Nanobody substitutions against an HTH deoR-type domain-containing protein

The target, from a Flavobacteriia bacterium: MYFLDKLNVLTQRLDAKYDVFKSKGRYLNERQKEIKEYLIINQPLKISDIAKRFENININTIKKDLQYMKKEQIIISVGKGKGTIYLIEKEK

The starting nanobody: EVQLQASGGGLVQAGGSLRLSCAASRSISDFYLLGWYRQAPGKQRELVASINFYGNTNYPDSVKGRFAISRDNAENTVYLQMNSLKPEDTAVYYCNTIEDPYGEFWGQGTQVTVSS

Backbone model:
Amino acid sequence: MYFLDKLNVLTQRLDAKYDVFKSKGRYLNERQKEIKEYLIINQPLKISDIAKRFENININTIKKDLQYMKKEQIIISVGKGKGTIYLIEKEK
Amino acid sequence: EVQLQASGGGLVQAGGSLRLSCAASRSISDFYLLGWYRQAPGKQRELVASINFYGNTNYPDSVKGRFAISRDNAENTVYLQMNSLKPEDTAVYYCNTIEDPYGEFWGQGTQVTVSS
């Protein structure tokens, strides 16, 4: 029935998103790829360190980038508040 | 739980060298970050060296070229080689490890005093 068809389509879409997520970096725009590369080389970094490197970009945009990258398990954060540091998630 | 024991501090003349050691109570080979921090009187603790999971090292400009972090996974030990020491390097030095987002561990400090 139409209900079961919609569920099957949703399941296929979730599987596809999971596969792309596992590929790491496919969902990142060019700015986010630059932030990732900067973290790989220079971690641990605070948001202030990242904002200083990307000073032509609004800090709120950088905050959204970090939140997205954290949600997508590209990075982790450790600590709270202004002392929060960001690290690259381990591959695999 | 990881216990960290820092050692190797002491009194040294300006221009001299010291090697700090931080022995971990178990394997640190898969940790996200291994690092050294320092805190001088009246100042905030600052990072002076780190080595991440991929082996990339990071140093602030104040110590870049003079300090080198390394690790020996067989001995579960992190090192800080400090060369060309200056009086402004005088501080208590702490090792730190990050096992995962919830597993940050600190060693006891070791005093480094650099005389002119």

The site spans the target's helical residues F21, I40 and N42, strand residues I76, S77, V78, I85, L87 and I88, and loop residues Q43, P44, G79, E89 and K90. Both chains are numbered sequentially, without an antibody numbering scheme. Every structure and binding effect here is computed, and none is measured.

Substitutions are always in the nanobody. Each mutant is compared with its parent, the highest-ranking design up to that point, beginning with the starting sequence.

1. What do N56I, Y102K and E104Q do together? They are predicted to be tolerated, ranking about level with the parent, which stays. In CDR2, N56 hydrogen-bonds to the backbone of target I40, whereas isoleucine lies against target R13, I40 and I41. In CDR3, position 102 stays clear of the target and 104 remains peripheral. Elsewhere, new contacts, including a salt bridge from binder D30 to target K90, may offset losses such as binder Y54's hydrogen bonds.

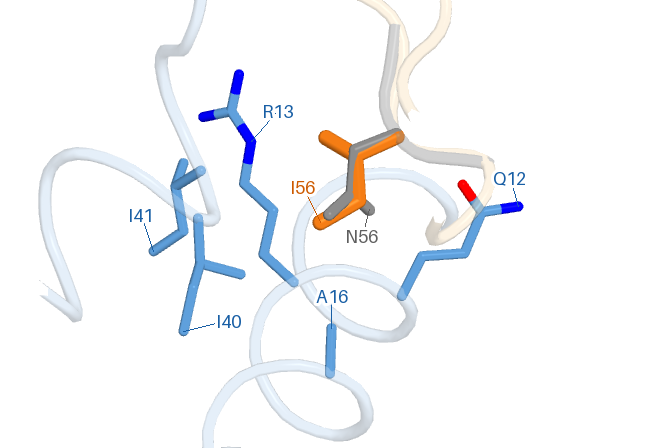
N56I near target R13, I40 and I41, with the parent laid onto the new pose, the old side chain gray, the new one orange and target residues blue. Each close-up shows one of several predicted models, with close polar atoms joined by dashes; some don't hold up in repeat predictions, and the text doesn't count them.

2. How does the pair Y32S and F53Y fare? It ranks far lower, and the model cannot place it reliably. The parent's Y32, in CDR1, spreads across target I76, L87, E89 and K90 and hydrogen-bonds to E89, while F53, in CDR2, leans on K90. Serine is probably too small to cover that surface, though the added hydroxyl at 53 may also contribute.

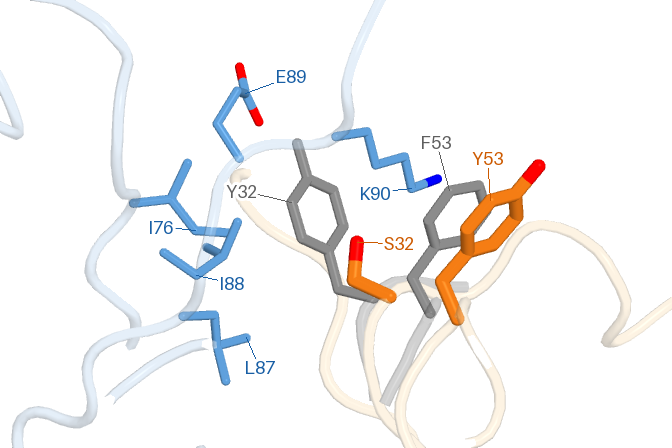
Y32S and F53Y laid onto the parent's pose, near target I76, L87, E89 and K90.

3. What about Y54F with P101H? The calculation disfavors this mutant and leaves its pose uncertain. Phenylalanine lacks the hydroxyl with which Y54, in CDR2, can bond to the backbone of target E89 and E91. In CDR3, histidine puts a larger, polar ring where proline rests on target I76. Either change could be responsible.

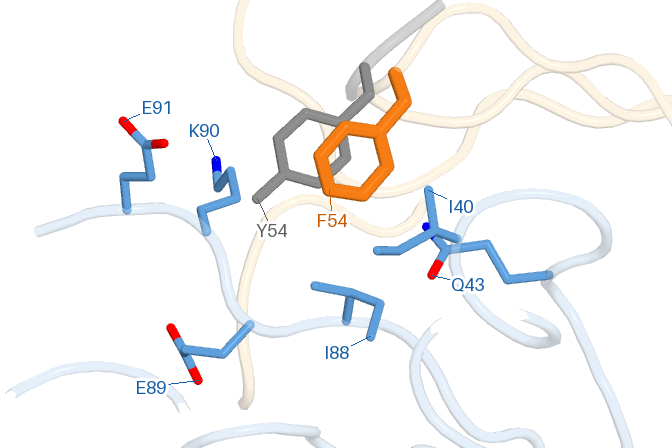
Y54F near target I88, E89, K90 and E91.

4. What happens with S50L and N56W in CDR2? They are predicted to impair binding severely, and no dependable pose emerges. S50 only grazes target Q43 and P44, but that may reflect a space suited to serine's size. Tryptophan gives up N56's bond to the target I40 backbone and adds considerable bulk. Since the N56I mutant holds its rank without that bond, poor fit seems the likelier explanation.

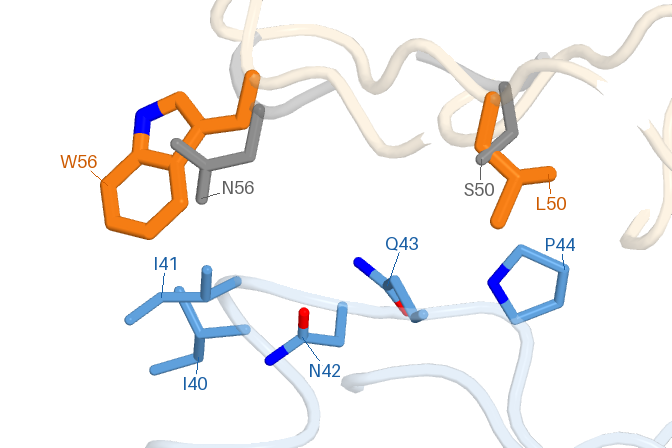
N56W and S50L laid onto the parent's pose, near target I40, Q43 and P44.

5. How does CDR2 respond to N52E and Y54S? The pair is predicted to be highly damaging, and its placement is unresolved. N52 sits against target Q43 and hydrogen-bonds to the I40 backbone. Glutamate is longer and, when charged, cannot donate a bond to a backbone carbonyl. Serine at 54 is unlikely to reach target E89 and E91, but its share of the drop is unknown.

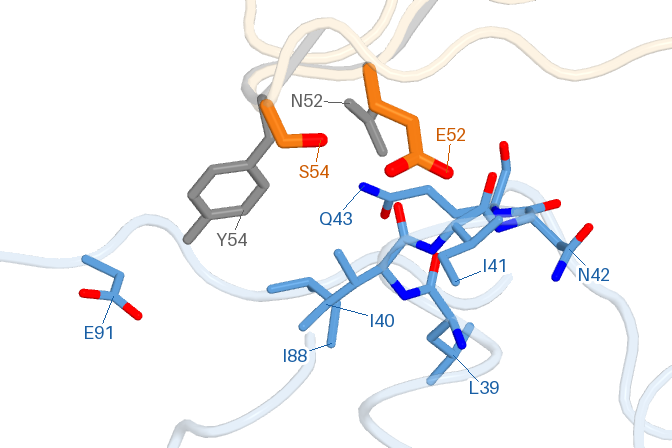
Y54S and N52E laid onto the parent's pose, near target I40, Q43 and E91.

6. Where does the combination F31I, I98D and P101L rank? Far below the parent, with no trustworthy pose. F31, in CDR1, only brushes target K90, but in CDR3 I98 covers target V78 and L87, and P101 meets I76. Aspartate would put a charge against hydrophobic strand residues, which is usually costly, and leucine may be too large at 101.

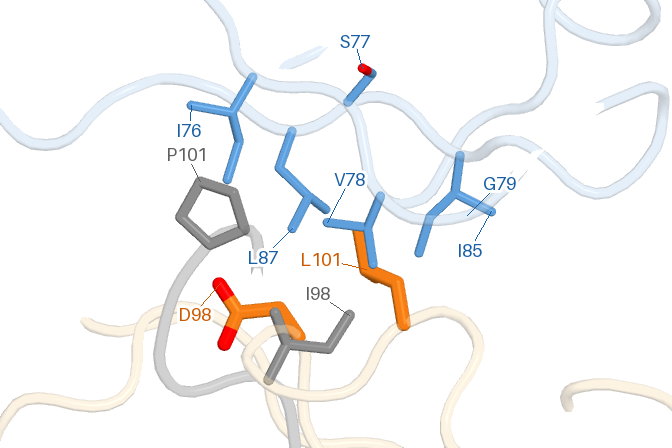
I98D and P101L laid onto the parent's pose, near target I76, V78 and L87.

7. What follows from Y32V and N52Q? Predicted binding diminishes sharply, and the model settles on no clear arrangement. Valine is hydrophobic but lacks tyrosine's reach from target I76 to K90. Glutamine keeps the amide of N52 on a longer stem, which may misalign it with the target I40 backbone.

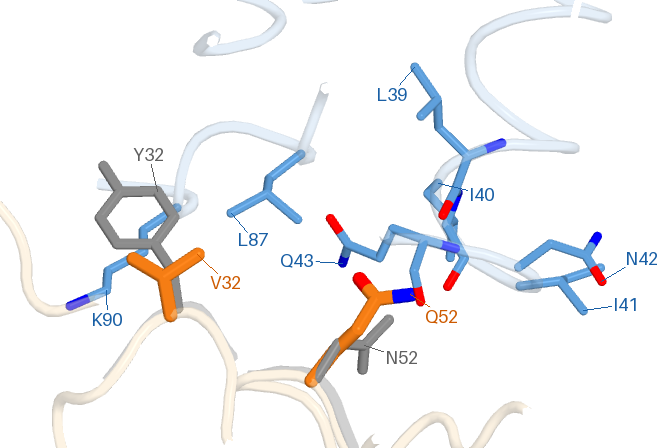
Y32V and N52Q laid onto the parent's pose, near target I40, Q43, L87 and K90.

8. And Y32T with N52S? This mutant is strongly disfavored by the calculation, and its pose is doubtful. Both new residues can hydrogen-bond, but both are shorter than those they replace. Polarity alone apparently cannot reproduce the fit of Y32 over target L87 and K90, or of N52 beside target I40 and Q43.

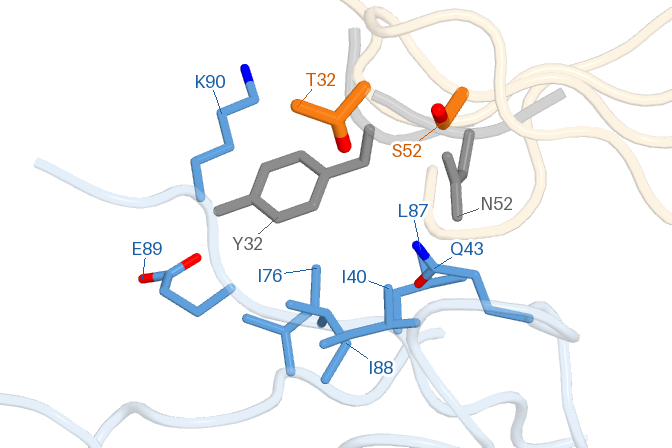
Y32T and N52S laid onto the parent's pose, near target I40, Q43, L87 and K90.

9. What is the effect of F31Q and N58I? They are predicted to impair binding, and the mutant cannot be positioned with confidence. F31 has little contact with target K90 to lose. N58, in CDR2, lies against target N42 and bonds to its backbone, which isoleucine's side chain cannot do. That loss is a plausible cause, though it is not isolated.

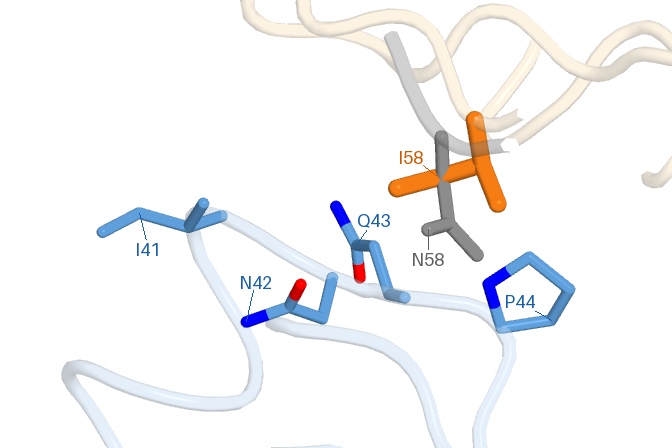
N58I near target N42, Q43 and P44.

10. How do S50L and T57S compare with the parent? They rank much lower, without a reliable pose. Both CDR2 positions make only glancing contact, S50 with target Q43 and P44 and T57 with I41, so lost contacts explain little. T57S removes just a methyl group, and S50L recurs from mutant 4, which casts more suspicion on the leucine.

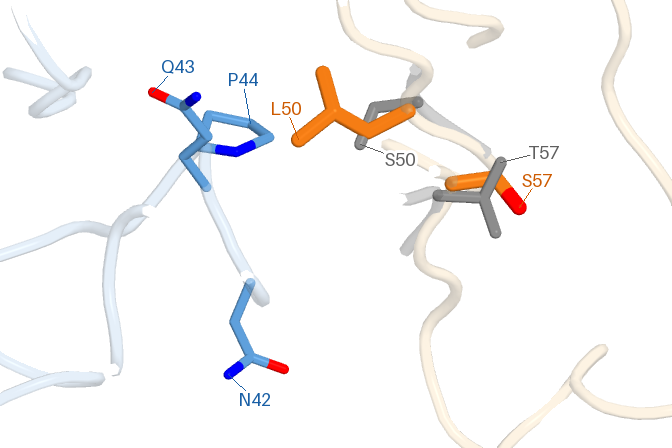
S50L and T57S laid onto the parent's pose, near target N42, Q43 and P44.

11. What comes of Y54L and P101A? They are predicted to improve binding, and this mutant becomes the parent. L54 gives up tyrosine's bonds to the backbone of target E89 and E91 and only skims I40 and Q43. A101 trades proline's firmer contact with target I76 for a light touch along I76, S77 and V78. These contacts do not explain the gain; perhaps the smaller residues let the loops settle better. Y54's bonds are evidently dispensable here, so their loss alone need not explain mutants 3 and 5.

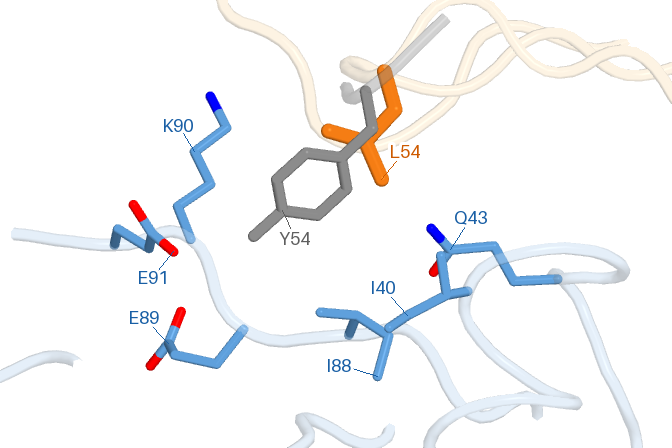
Y54L near target I40, Q43, E89 and E91.

12. What do N58S and A101L do to this parent? They are predicted to be very damaging, leaving the pose undetermined. N58 now bonds to the backbone of target N42 and Q43, which serine may be too short to reach. Leucine at 101 again accompanies a drop, as does histidine in mutant 3, suggesting limited room beside target I76.

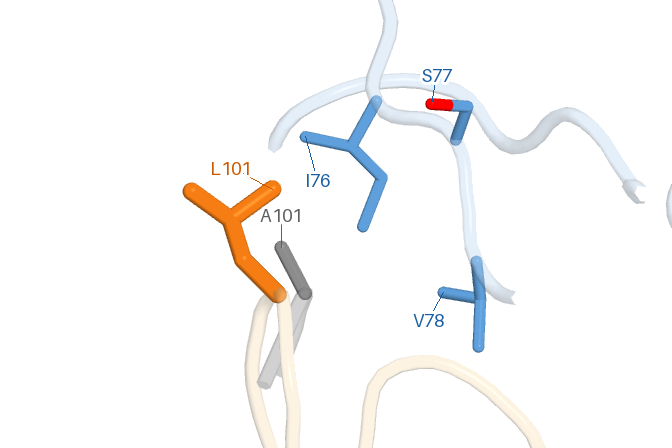
A101L near target I76, S77 and V78.

13. How about L33S, S50G and L54V? The calculation heavily disfavors them and finds no convincing pose. L33, in CDR1, makes hydrophobic contact with target P44 and L87, which serine would probably forfeit. S50 and L54 meet the target only lightly, but glycine and β-branched valine could alter CDR2's shape. Neither enlarging nor removing the side chain at 50 has been favored.

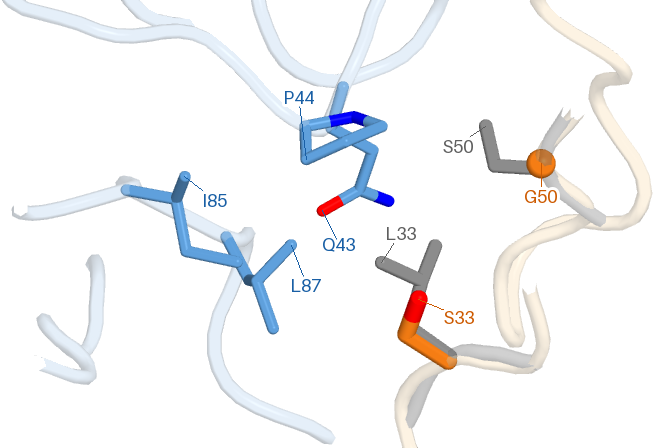
L33S and S50G laid onto the parent's pose, near target Q43, P44 and L87.

14. What results from T57I, I98V and G103A? The mutant ranks higher, and all three substitutions carry forward. Positions 57 in CDR2 and 103 in CDR3 have no persistent target contact before or after. V98 keeps to target V78, whereas I98 also reaches I85 and L87. Binder N52 gains a bond to the target Q43 backbone, while binder L33 leaves target L87 and binder N58 loses its bond to N42. The gain may reflect a shift in seating, and no single substitution can be credited.

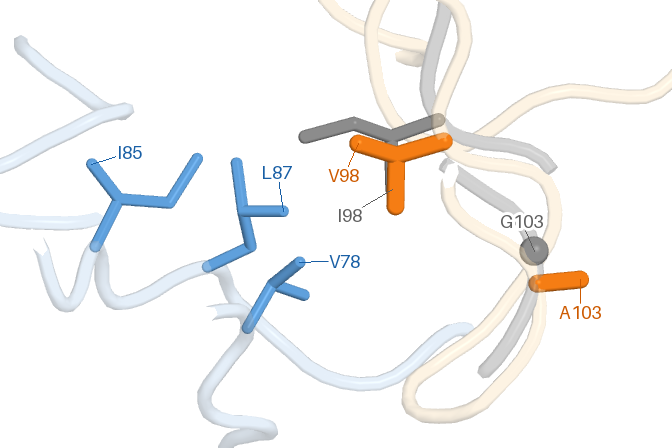
I98V and G103A, with target V78, I85 and L87.

15. What changes with Y32L and N52T? Predicted binding diminishes, so the parent stays. L32 retains target I76 and K90 but loses tyrosine's contact with L87 and its hydrogen bonds to E89 and the K90 backbone. T52 still lies against target Q43 without bonding to its backbone. Binder V98 picks up target L87, while binder N56 loses its bond to I40. The thinner polar network probably accounts for the decline.

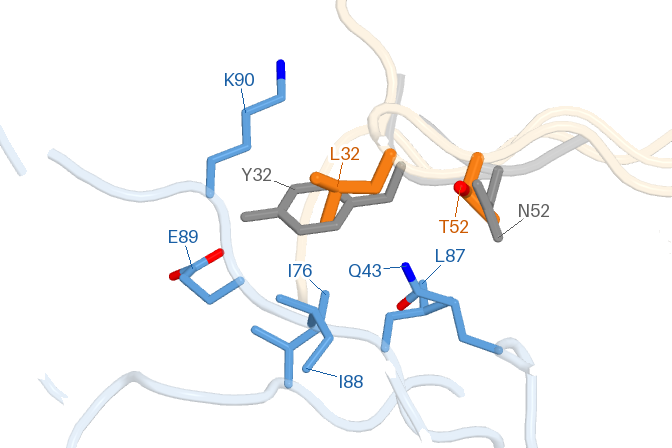
Y32L and N52T near target Q43, I76, L87 and K90.

16. How does Y32F fare alongside D100S? The mutant ranks far lower, and its pose is unreliable. Phenylalanine keeps the ring but lacks the hydroxyl available to bond with target E89 and the K90 backbone, suggesting that the ring alone is insufficient. D100 only grazes target I76 and V78, but it could help shape CDR3, so its replacement may matter too.

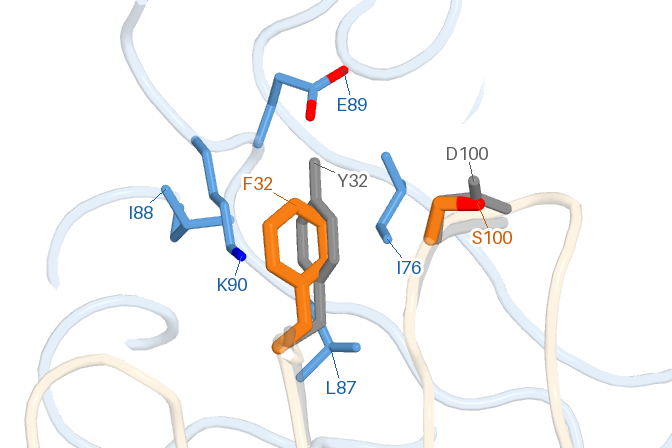
Y32F and D100S laid onto the parent's pose, near target I76, L87, E89 and K90.

17. What is the outcome of F31H and N56S? They are predicted to boost binding, and both pass into the new parent. In the outgoing parent, F31 hydrogen-bonds through its backbone to target K90, and N56 bonds to the target I40 backbone. H31 only brushes K90, and S56 makes no lasting contact. The contacts leave the gain unexplained, though they suggest again that N56's bond is optional.

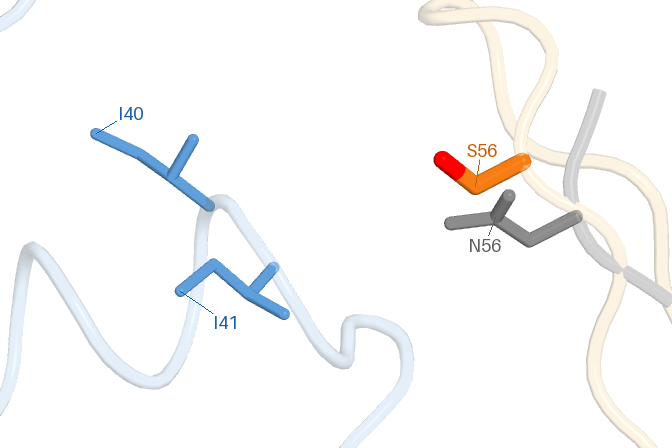
N56S near target I40 and I41.

18. What do Y32N, L33R and F53L bring? They are predicted to impair binding greatly, with no credible pose, and are not kept. Asparagine removes Y32's broad cover of target I76, L87, E89 and K90. Arginine puts a long, charged chain where L33 meets target P44. Leucine replaces the F53 ring, which now nestles against target F21, I88 and K90. Any of these could disrupt the hydrophobic fit.

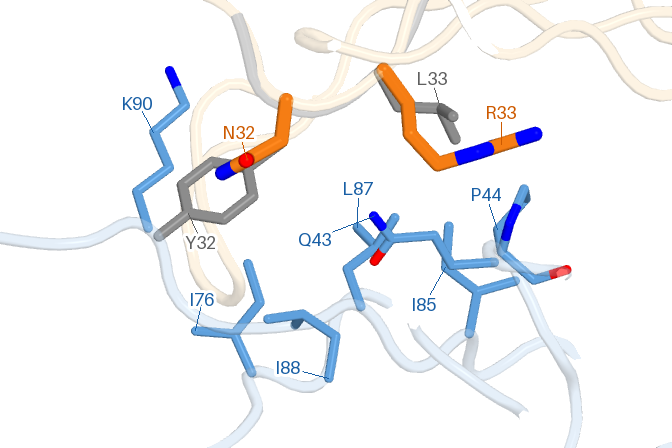
Y32N and L33R laid onto the parent's pose, near target P44, I76, L87 and K90.

Mutant 17 is the best design overall, carrying F31H, Y54L, N56S, T57I, I98V, P101A and G103A. It ranks far above the start, and its predicted interface is moderately confident.

Its sequence: EVQLQASGGGLVQAGGSLRLSCAASRSISDHYLLGWYRQAPGKQRELVASINFLGSINYPDSVKGRFAISRDNAENTVYLQMNSLKPEDTAVYYCNTVEDAYAEFWGQGTQVTVSS

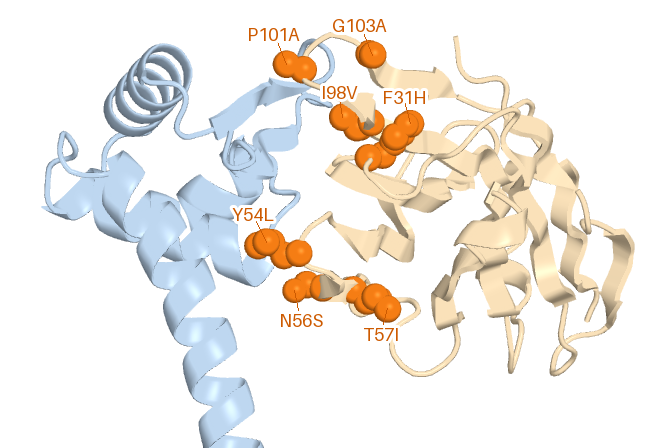
The final complex, with the target pale blue, the nanobody pale orange and side chains that differ from the start as orange spheres.

What does this target want from a binder? The predictions favor aromatic residues around target K90: tyrosine at 32, covering I76, L87 and E89 and bonding to the K90 backbone, and phenylalanine at 53, against F21 and I88. Binder D30 adds a backbone hydrogen bond to K90. At the target's Q43–P44 loop, they favor asparagines at 52 and 58 to bond with the backbone, leucine at 33 against P44, and serine at 50. Along the strand, compact hydrophobic residues suit CDR3, with V98 on target V78 and A101 on I76, while binder E104 also rests against V78.

The calculation disfavors mutants that replace Y32 or N52, put polar residues at 33 or a charge at 98, resize 50, or add bulk at 101. Because substitutions always come in groups, each preference is an inference. More contacts are not automatically better, since the favored mutants give up hydrogen bonds at 54 and 56 and still rank higher.